# Mutating a nanobody against a PqqD family protein

The target was a PqqD family protein from an Acidobacteriota bacterium.

Target sequence: MIAITPATVLRRRSDVRYRRIEGEAVVLRQSAAEVLVLNEVGASVLDLADGERSVGEWIDALAEEYEGNSITLARDVLAFAAELAEAGLLEPVAGRSEP

Starting nanobody, numbered sequentially: QVQLQESGGGLVQAGESLRLSCAASGGTSSLERMGWFRQAPGKEREFVASISLRTGIIYAMDFVKGRFTISRDNSKNTLYLQMNSLKPEDTAVYYCAAALELRFSPDPSYFDYWGQGTQVTVSS

The two are predicted to dock like this:
Amino acid sequence: MIAITPATVLRRRSDVRYRRIEGEAVVLRQSAAEVLVLNEVGASVLDLADGERSVGEWIDALAEEYEGNSITLARDVLAFAAELAEAGLLEPVAGRSEP
Amino acid sequence: QVQLQESGGGLVQAGESLRLSCAASGGTSSLERMGWFRQAPGKEREFVASISLRTGIIYAMDFVKGRFTISRDNSKNTLYLQMNSLKPEDTAVYYCAAALELRFSPDPSYFDYWGQGTQVTVSS
């Protein structure tokens, strides 16, 4: 299991396709022939996982619209990233996620 | 020990709604995920939906979209499944399940605790 840190860059796995519908994401995992629906929180994390931005950059972007505790936001975003990676929806970009 | 108790099942007509509840008690602070499965006669137990207790991320099977909504009441350690527009093929025993690990999987083996189930019967 690769550790997720603010330096980690994540992308949607190549066998994952999704479409936003009414705030949710309908997600197809082509290699597993599996269709899932993620709520708005999960869908937003999928949008952010473009293979270009680090999780730290996600936190920074979300913080511009978030008035709460920045430490709490960072913990939540790291947990979101880890959860979706463990679910097989995201993967780290090679050479960019190593500490 | 975590204990899960479902309620709210019953007999309804096609097109009607039901709301299932699952009350969790015991060492619930260690739980990372709660969800619903269902099992129709002669079939394998099927994943319906789950919610991460840490993140609020919901995963659901596609047959659920637009009809079933999973939610929770944190103050009561209670999980809900709102089932609208019920169809005869939704007839099954519905089980509440809980997991100690953050990892999501629709496979029942990834869930550590189970309720006894509540019967939902939808007549045409």

All structures and binding changes here are computational predictions, not experimental observations.

1. The double mutant S52H/P106K was a poorer predicted binder than the starting nanobody. Ser52, in CDR2, had hydrogen-bonded to the target's helical Glu83, while Pro106, in CDR3, had only grazed the target's Glu34. The mutant could not be placed reliably, and the two mutations' effects could not be separated.

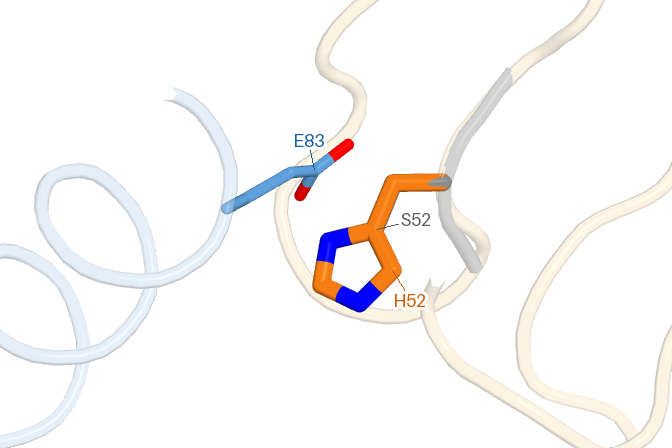
S52H overlaid on the earlier pose near target Glu83, with the old side chain gray, the new one orange and target residues blue. Only one of the repeated predictions is pictured each time, with dashes for its possible hydrogen bonds; the text goes by what most predictions agree on, which may be fewer bonds.

2. L102D, in CDR3, was expected to reduce affinity sharply. Leu102 had rested against the target's Glu83. No dependable pose emerged with aspartate, which plausibly suffered from bringing a negative charge to an already acidic helix.

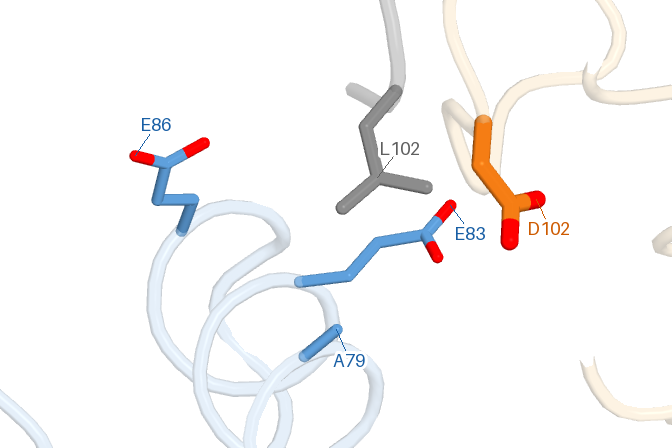
L102D beside target Ala79, Glu83 and Glu86.

3. Pairing S52G with L102F left predicted affinity about the same. Glycine gave up the hydrogen bond to target Glu83, while Phe102 lay against both Glu83 and Glu86. The pose shifted, bringing the binder's Tyr59 to target Glu34. New contacts may have offset the loss, but the starting nanobody remained the working design.

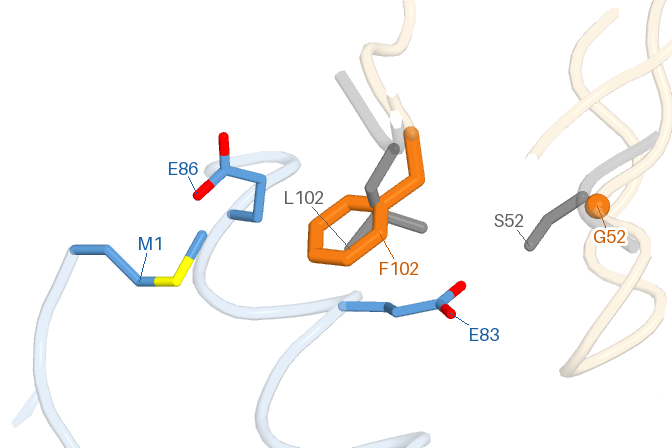
L102F and S52G with target Met1, Glu83 and Glu86, the old binder overlaid on the new pose.

4. The calculation disfavored S52A. Alanine lacks the hydroxyl that bonded to target Glu83, and the mutant's placement was uncertain. That bond was probably useful, although the glycine double mutant had managed without it.

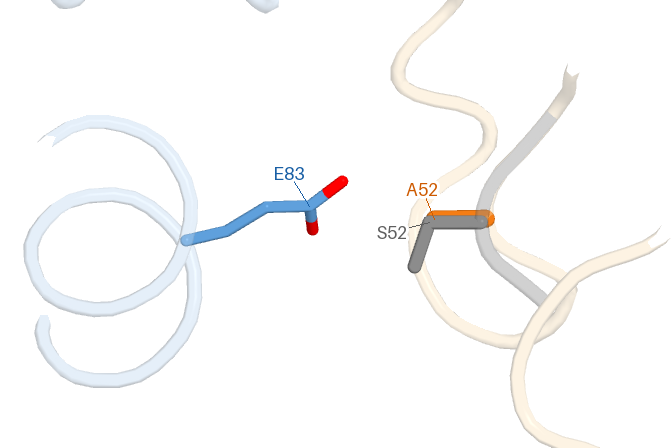
S52A overlaid on the earlier pose near target Glu83.

5. I57L, in CDR2, was predicted to destabilize the complex. Ile57 had nestled against the target's Gly42, Phe80, Glu83 and Leu84. Leucine kept the last two and reached Leu38, but lost Gly42 and Phe80. As these side chains are isomers, shape seemed to matter in this largely nonpolar patch.

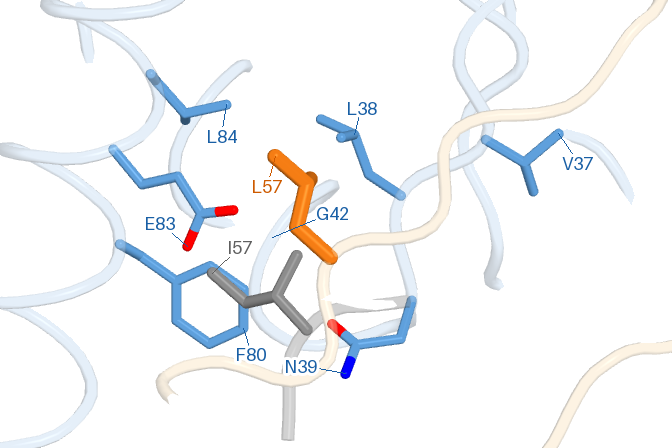
I57L among target Leu38, Gly42, Phe80, Glu83 and Leu84.

6. P108E, in CDR3, was expected to enhance affinity, and the mutant became the working design. Neither proline nor glutamate made lasting contact with the target, so the contacts did not explain the gain.

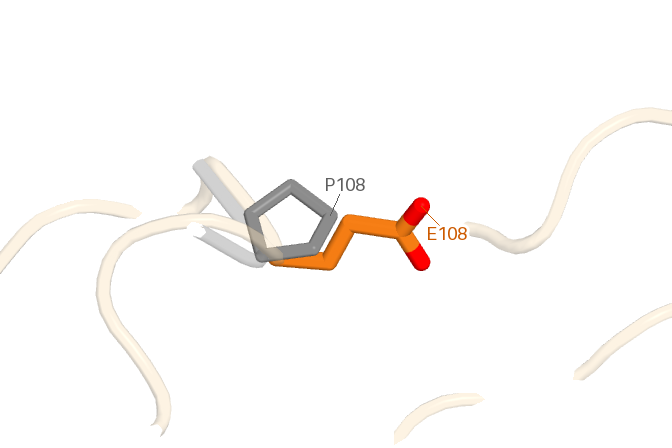
P108E, with no target residue near enough to draw.

7. Adding P106T gave a better predicted binder, and it was carried forward. In the working design, Pro106 had leaned on the target's Glu34, whereas threonine only brushed Glu34 and Leu36. Replacing the rigid proline may have relaxed CDR3, since the contacts themselves showed no clear advantage.

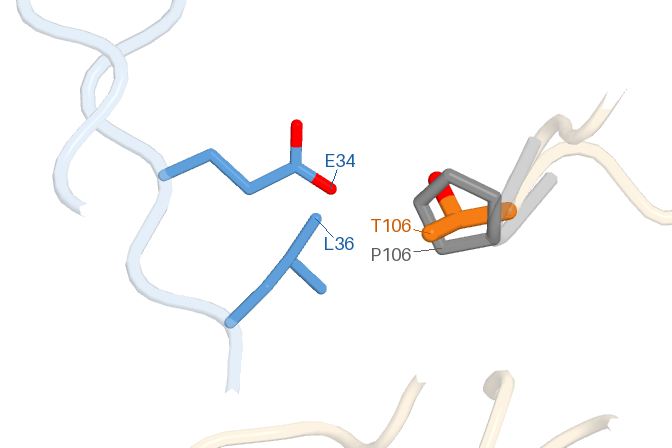
P106T beside target Glu34 and Leu36.

8. I57Y was strongly disfavored by the calculation. Ile57 had been sitting against the target's Val41, Gly42, Glu83 and Leu84, and the tyrosine mutant had no trustworthy pose. A bulky ring with a polar tip probably fitted poorly where even leucine had been a setback.

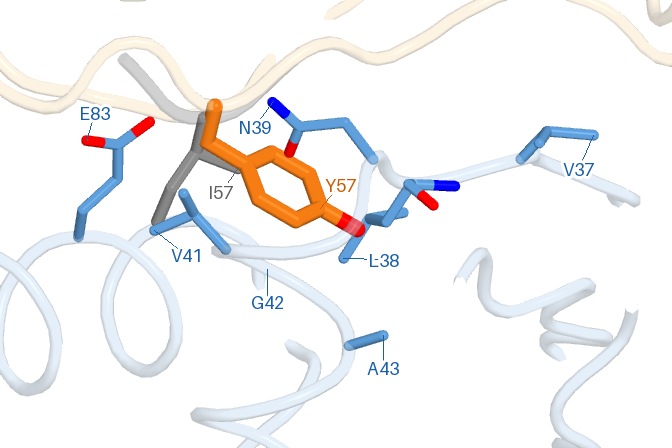
I57Y overlaid on the earlier pose near target Leu38, Val41, Gly42 and Glu83.

9. Together, R33E in CDR1 and Y59H in CDR2 were predicted to stabilize the complex, and both joined the working design. Arg33 had formed a salt bridge with target Glu83, but Glu33 made no steady contact. Tyr59 had hydrogen-bonded to Glu83 and touched the target's Leu38, Leu84 and Ala87. His59 instead bonded to Glu34 and lay against Leu36 on the target's strand.

The whole nanobody shifted: its Gly56 released target Asn39, its Ile57 traded Val41 and Gly42 for Leu36 and Leu38, and its Glu32 came near the like-charged Glu83. The new fit apparently outweighed the poorer charge pairing, though neither mutation could be credited alone.

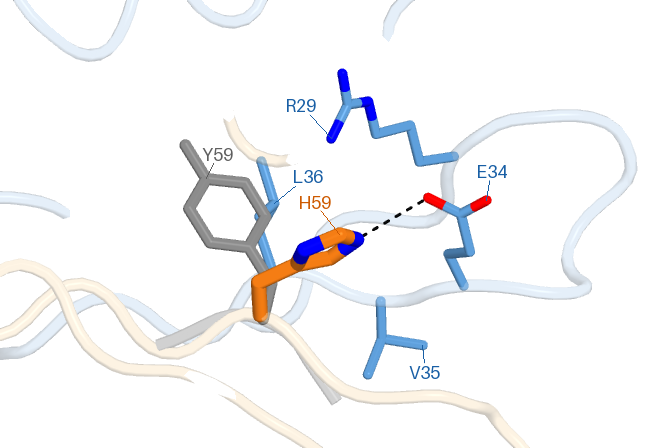
Y59H with target Arg29, Glu34, Val35 and Leu36, the old binder overlaid on the new pose.

10. The reversion E108P made little difference to predicted affinity. Once again, neither residue engaged the target steadily, so glutamate's earlier benefit may have depended on the previous sequence or pose. Glu108 stayed in the working design.

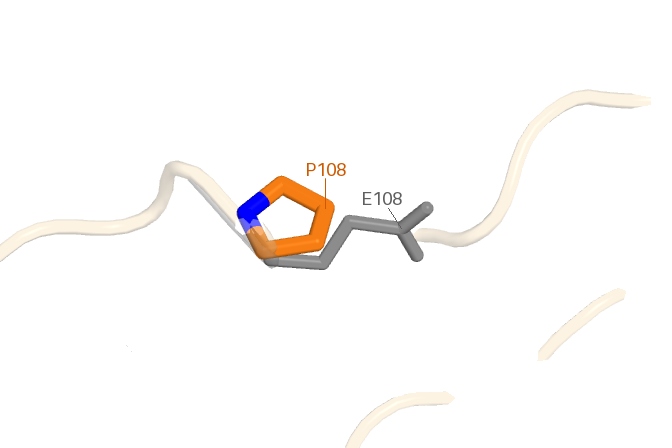
E108P, with no target residue within drawing range.

11. H59F produced a much poorer predicted binder. Phenylalanine could not reproduce histidine's hydrogen bond to target Glu34, and settled against the target's Leu36, Leu38 and Leu89. The pose moved, restoring CDR2 backbone bonds to target Asn39 while pulling Ile57 off Leu36 and Leu38. Histidine's polar ring may therefore have helped hold the newer arrangement.

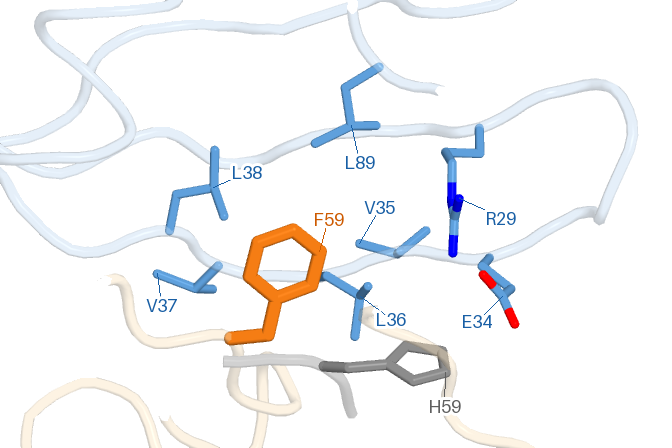
H59F among target Glu34, Leu36, Leu38 and Leu89.

12. H59Q was expected to reduce affinity. Glutamine still lay against target Glu34 and Leu36, but hydrogen-bonded to Arg29 instead of Glu34. The binder's Asp62 also lost its side-on contact with target Ala33, and Thr106 lost Glu34. Polarity alone seemed insufficient, pointing to histidine's geometry and its particular partner.

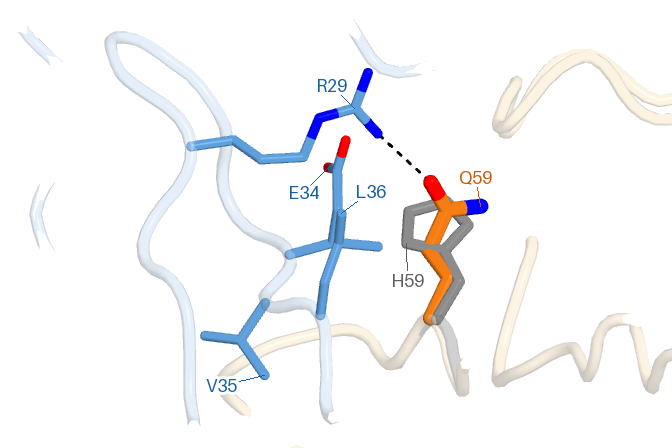
H59Q beside target Arg29, Glu34 and Leu36.

13. The CDR3 pair R103L and T106M was disfavored by the calculation. Arg103 had lightly touched the target's Arg29 and Glu86, and leucine retained only the faint Glu86 contact. Met106 met target Glu34 as threonine had, but the binder's Met61 lost its contact there. Losing a positive charge near an acid or crowding Glu34 could each have contributed.

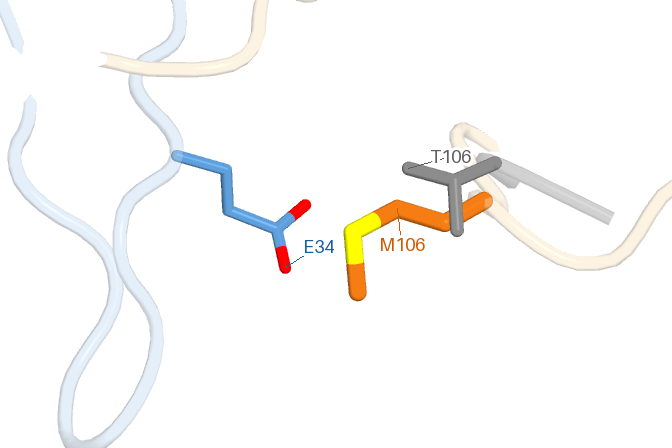
T106M beside target Glu34.

14. S52D combined with F104L was predicted to destabilize the complex greatly. Asp52 replaced the hydrogen bond to target Glu83 with a like-charge encounter. In CDR3, Phe104 had covered the target's Leu36, Glu83 and Ala87, with a backbone bond to Arg29. The smaller leucine only skimmed Arg29, Leu36 and Ala87. Both repulsion and looser packing were plausible causes.

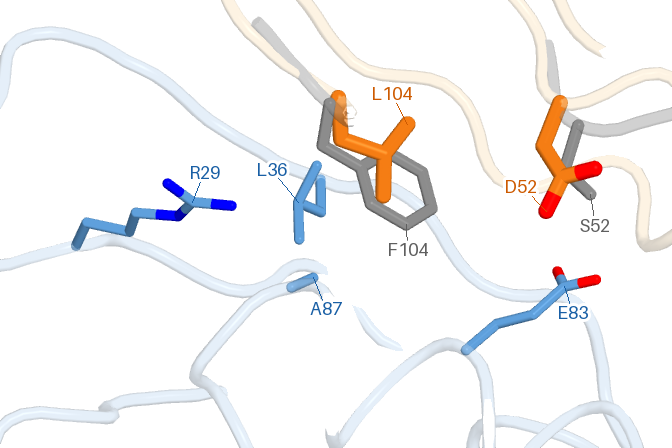
F104L and S52D with target Arg29, Leu36, Glu83 and Ala87.

15. S52D alone was also a far poorer predicted binder. With the aspartate facing target Glu83, the binder's Thr55 lost its own hydrogen bond to that residue, and Ile57 left target Leu84. A new salt bridge from the binder's Arg54 to Glu83 did not make up for this. Aspartate was thus enough for a large penalty, probably through repulsion, leaving the cost of F104L unknown.

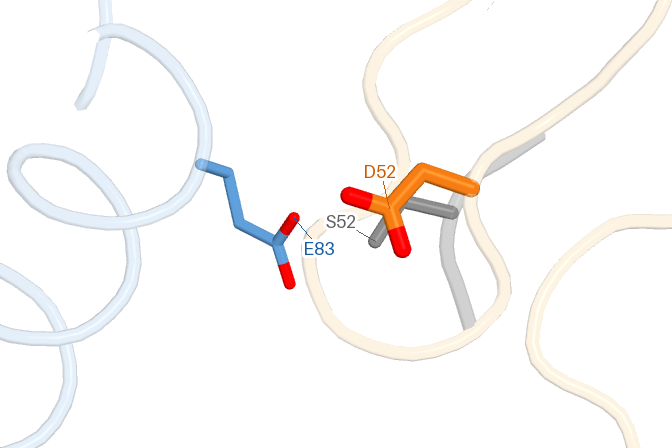
S52D beside target Glu83.

16. T106V was neither favored nor disfavored by the calculation. Valine, similar in shape to threonine, kept the contact with target Glu34, suggesting that the hydroxyl was dispensable. Thr106 was retained.

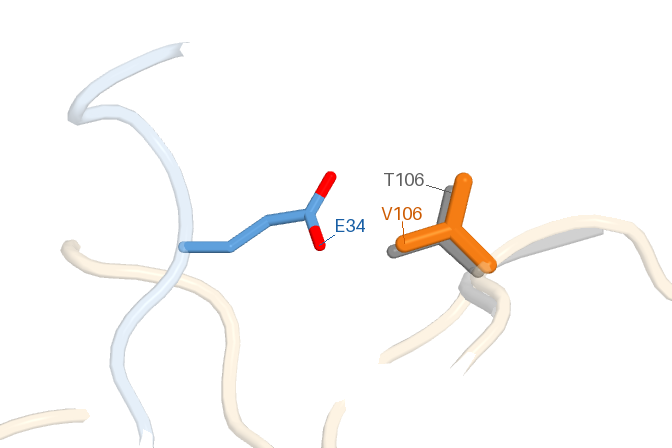
T106V next to target Glu34.

17. With R54S, in CDR2, expected affinity hardly changed. Arg54 had rested on the target's Ala79, while serine made only glancing contact with Ala79 and Glu83. The binder's Glu32 also moved away from Glu83, perhaps offsetting the lost packing. The working design kept arginine.

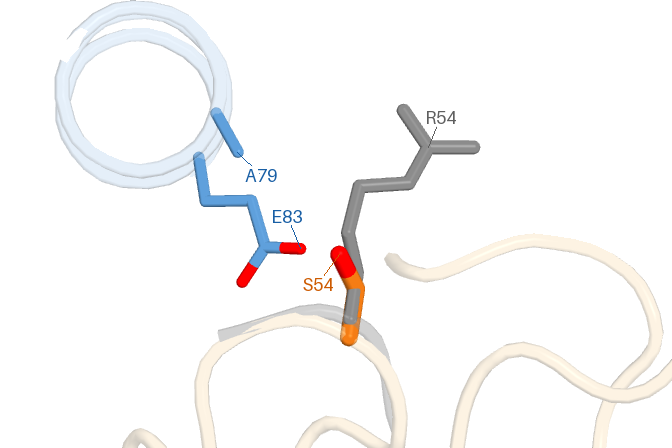
R54S near target Ala79 and Glu83.

The best design overall was mutant 9, carrying R33E, Y59H, P106T and P108E. It was a far better predicted binder than the start, with a confidently modelled interface.

Final nanobody: QVQLQESGGGLVQAGESLRLSCAASGGTSSLEEMGWFRQAPGKEREFVASISLRTGIIHAMDFVKGRFTISRDNSKNTLYLQMNSLKPEDTAVYYCAAALELRFSTDESYFDYWGQGTQVTVSS

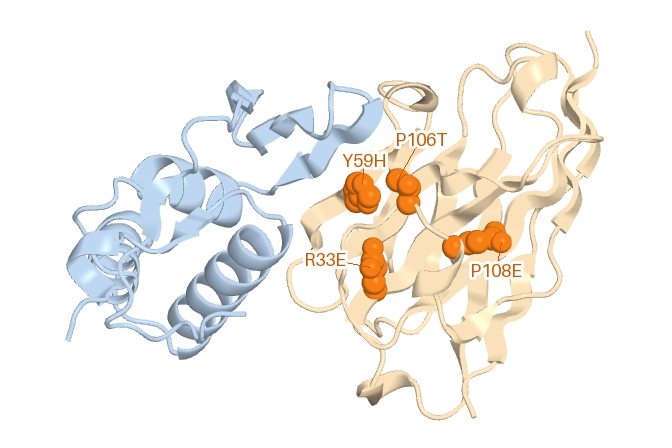
The final complex, with the target pale blue, the binder pale orange and the mutated side chains as orange spheres.

## What this target wants from a binder

The predictions favored a binder that grips both a strand and a helix of the target. Along the strand, the backbones of binder residues 58, 60 and 62 paired with target Val37, Val35 and Ala33. This was a two-residue slide from the start, when residues 58 and 60 had paired with Asn39 and Val37. In this register, histidine at binder position 59, bonding to target Glu34, was preferred over glutamine and especially phenylalanine.

At the helix, the predictions favored small, neutral hydrogen-bond donors for target Glu83, supplied by the binder's Ser52 and Thr55. Aspartate at binder position 52 or 102 was the charge to avoid, although the more peripheral Glu32 was tolerated and the Arg33 salt bridge proved dispensable.

Between strand and helix, the target's Leu36, Leu38, Phe80, Leu84 and Ala87 were covered by the binder's Ile57 and Phe104. Isoleucine was preferred to leucine and especially tyrosine at 57, as tested in the earlier pose, while Phe104 was never varied alone. At the edge, the predictions favored a compact threonine or valine at binder position 106 and were largely indifferent to the swaps at 54 and, in the final pose, 108.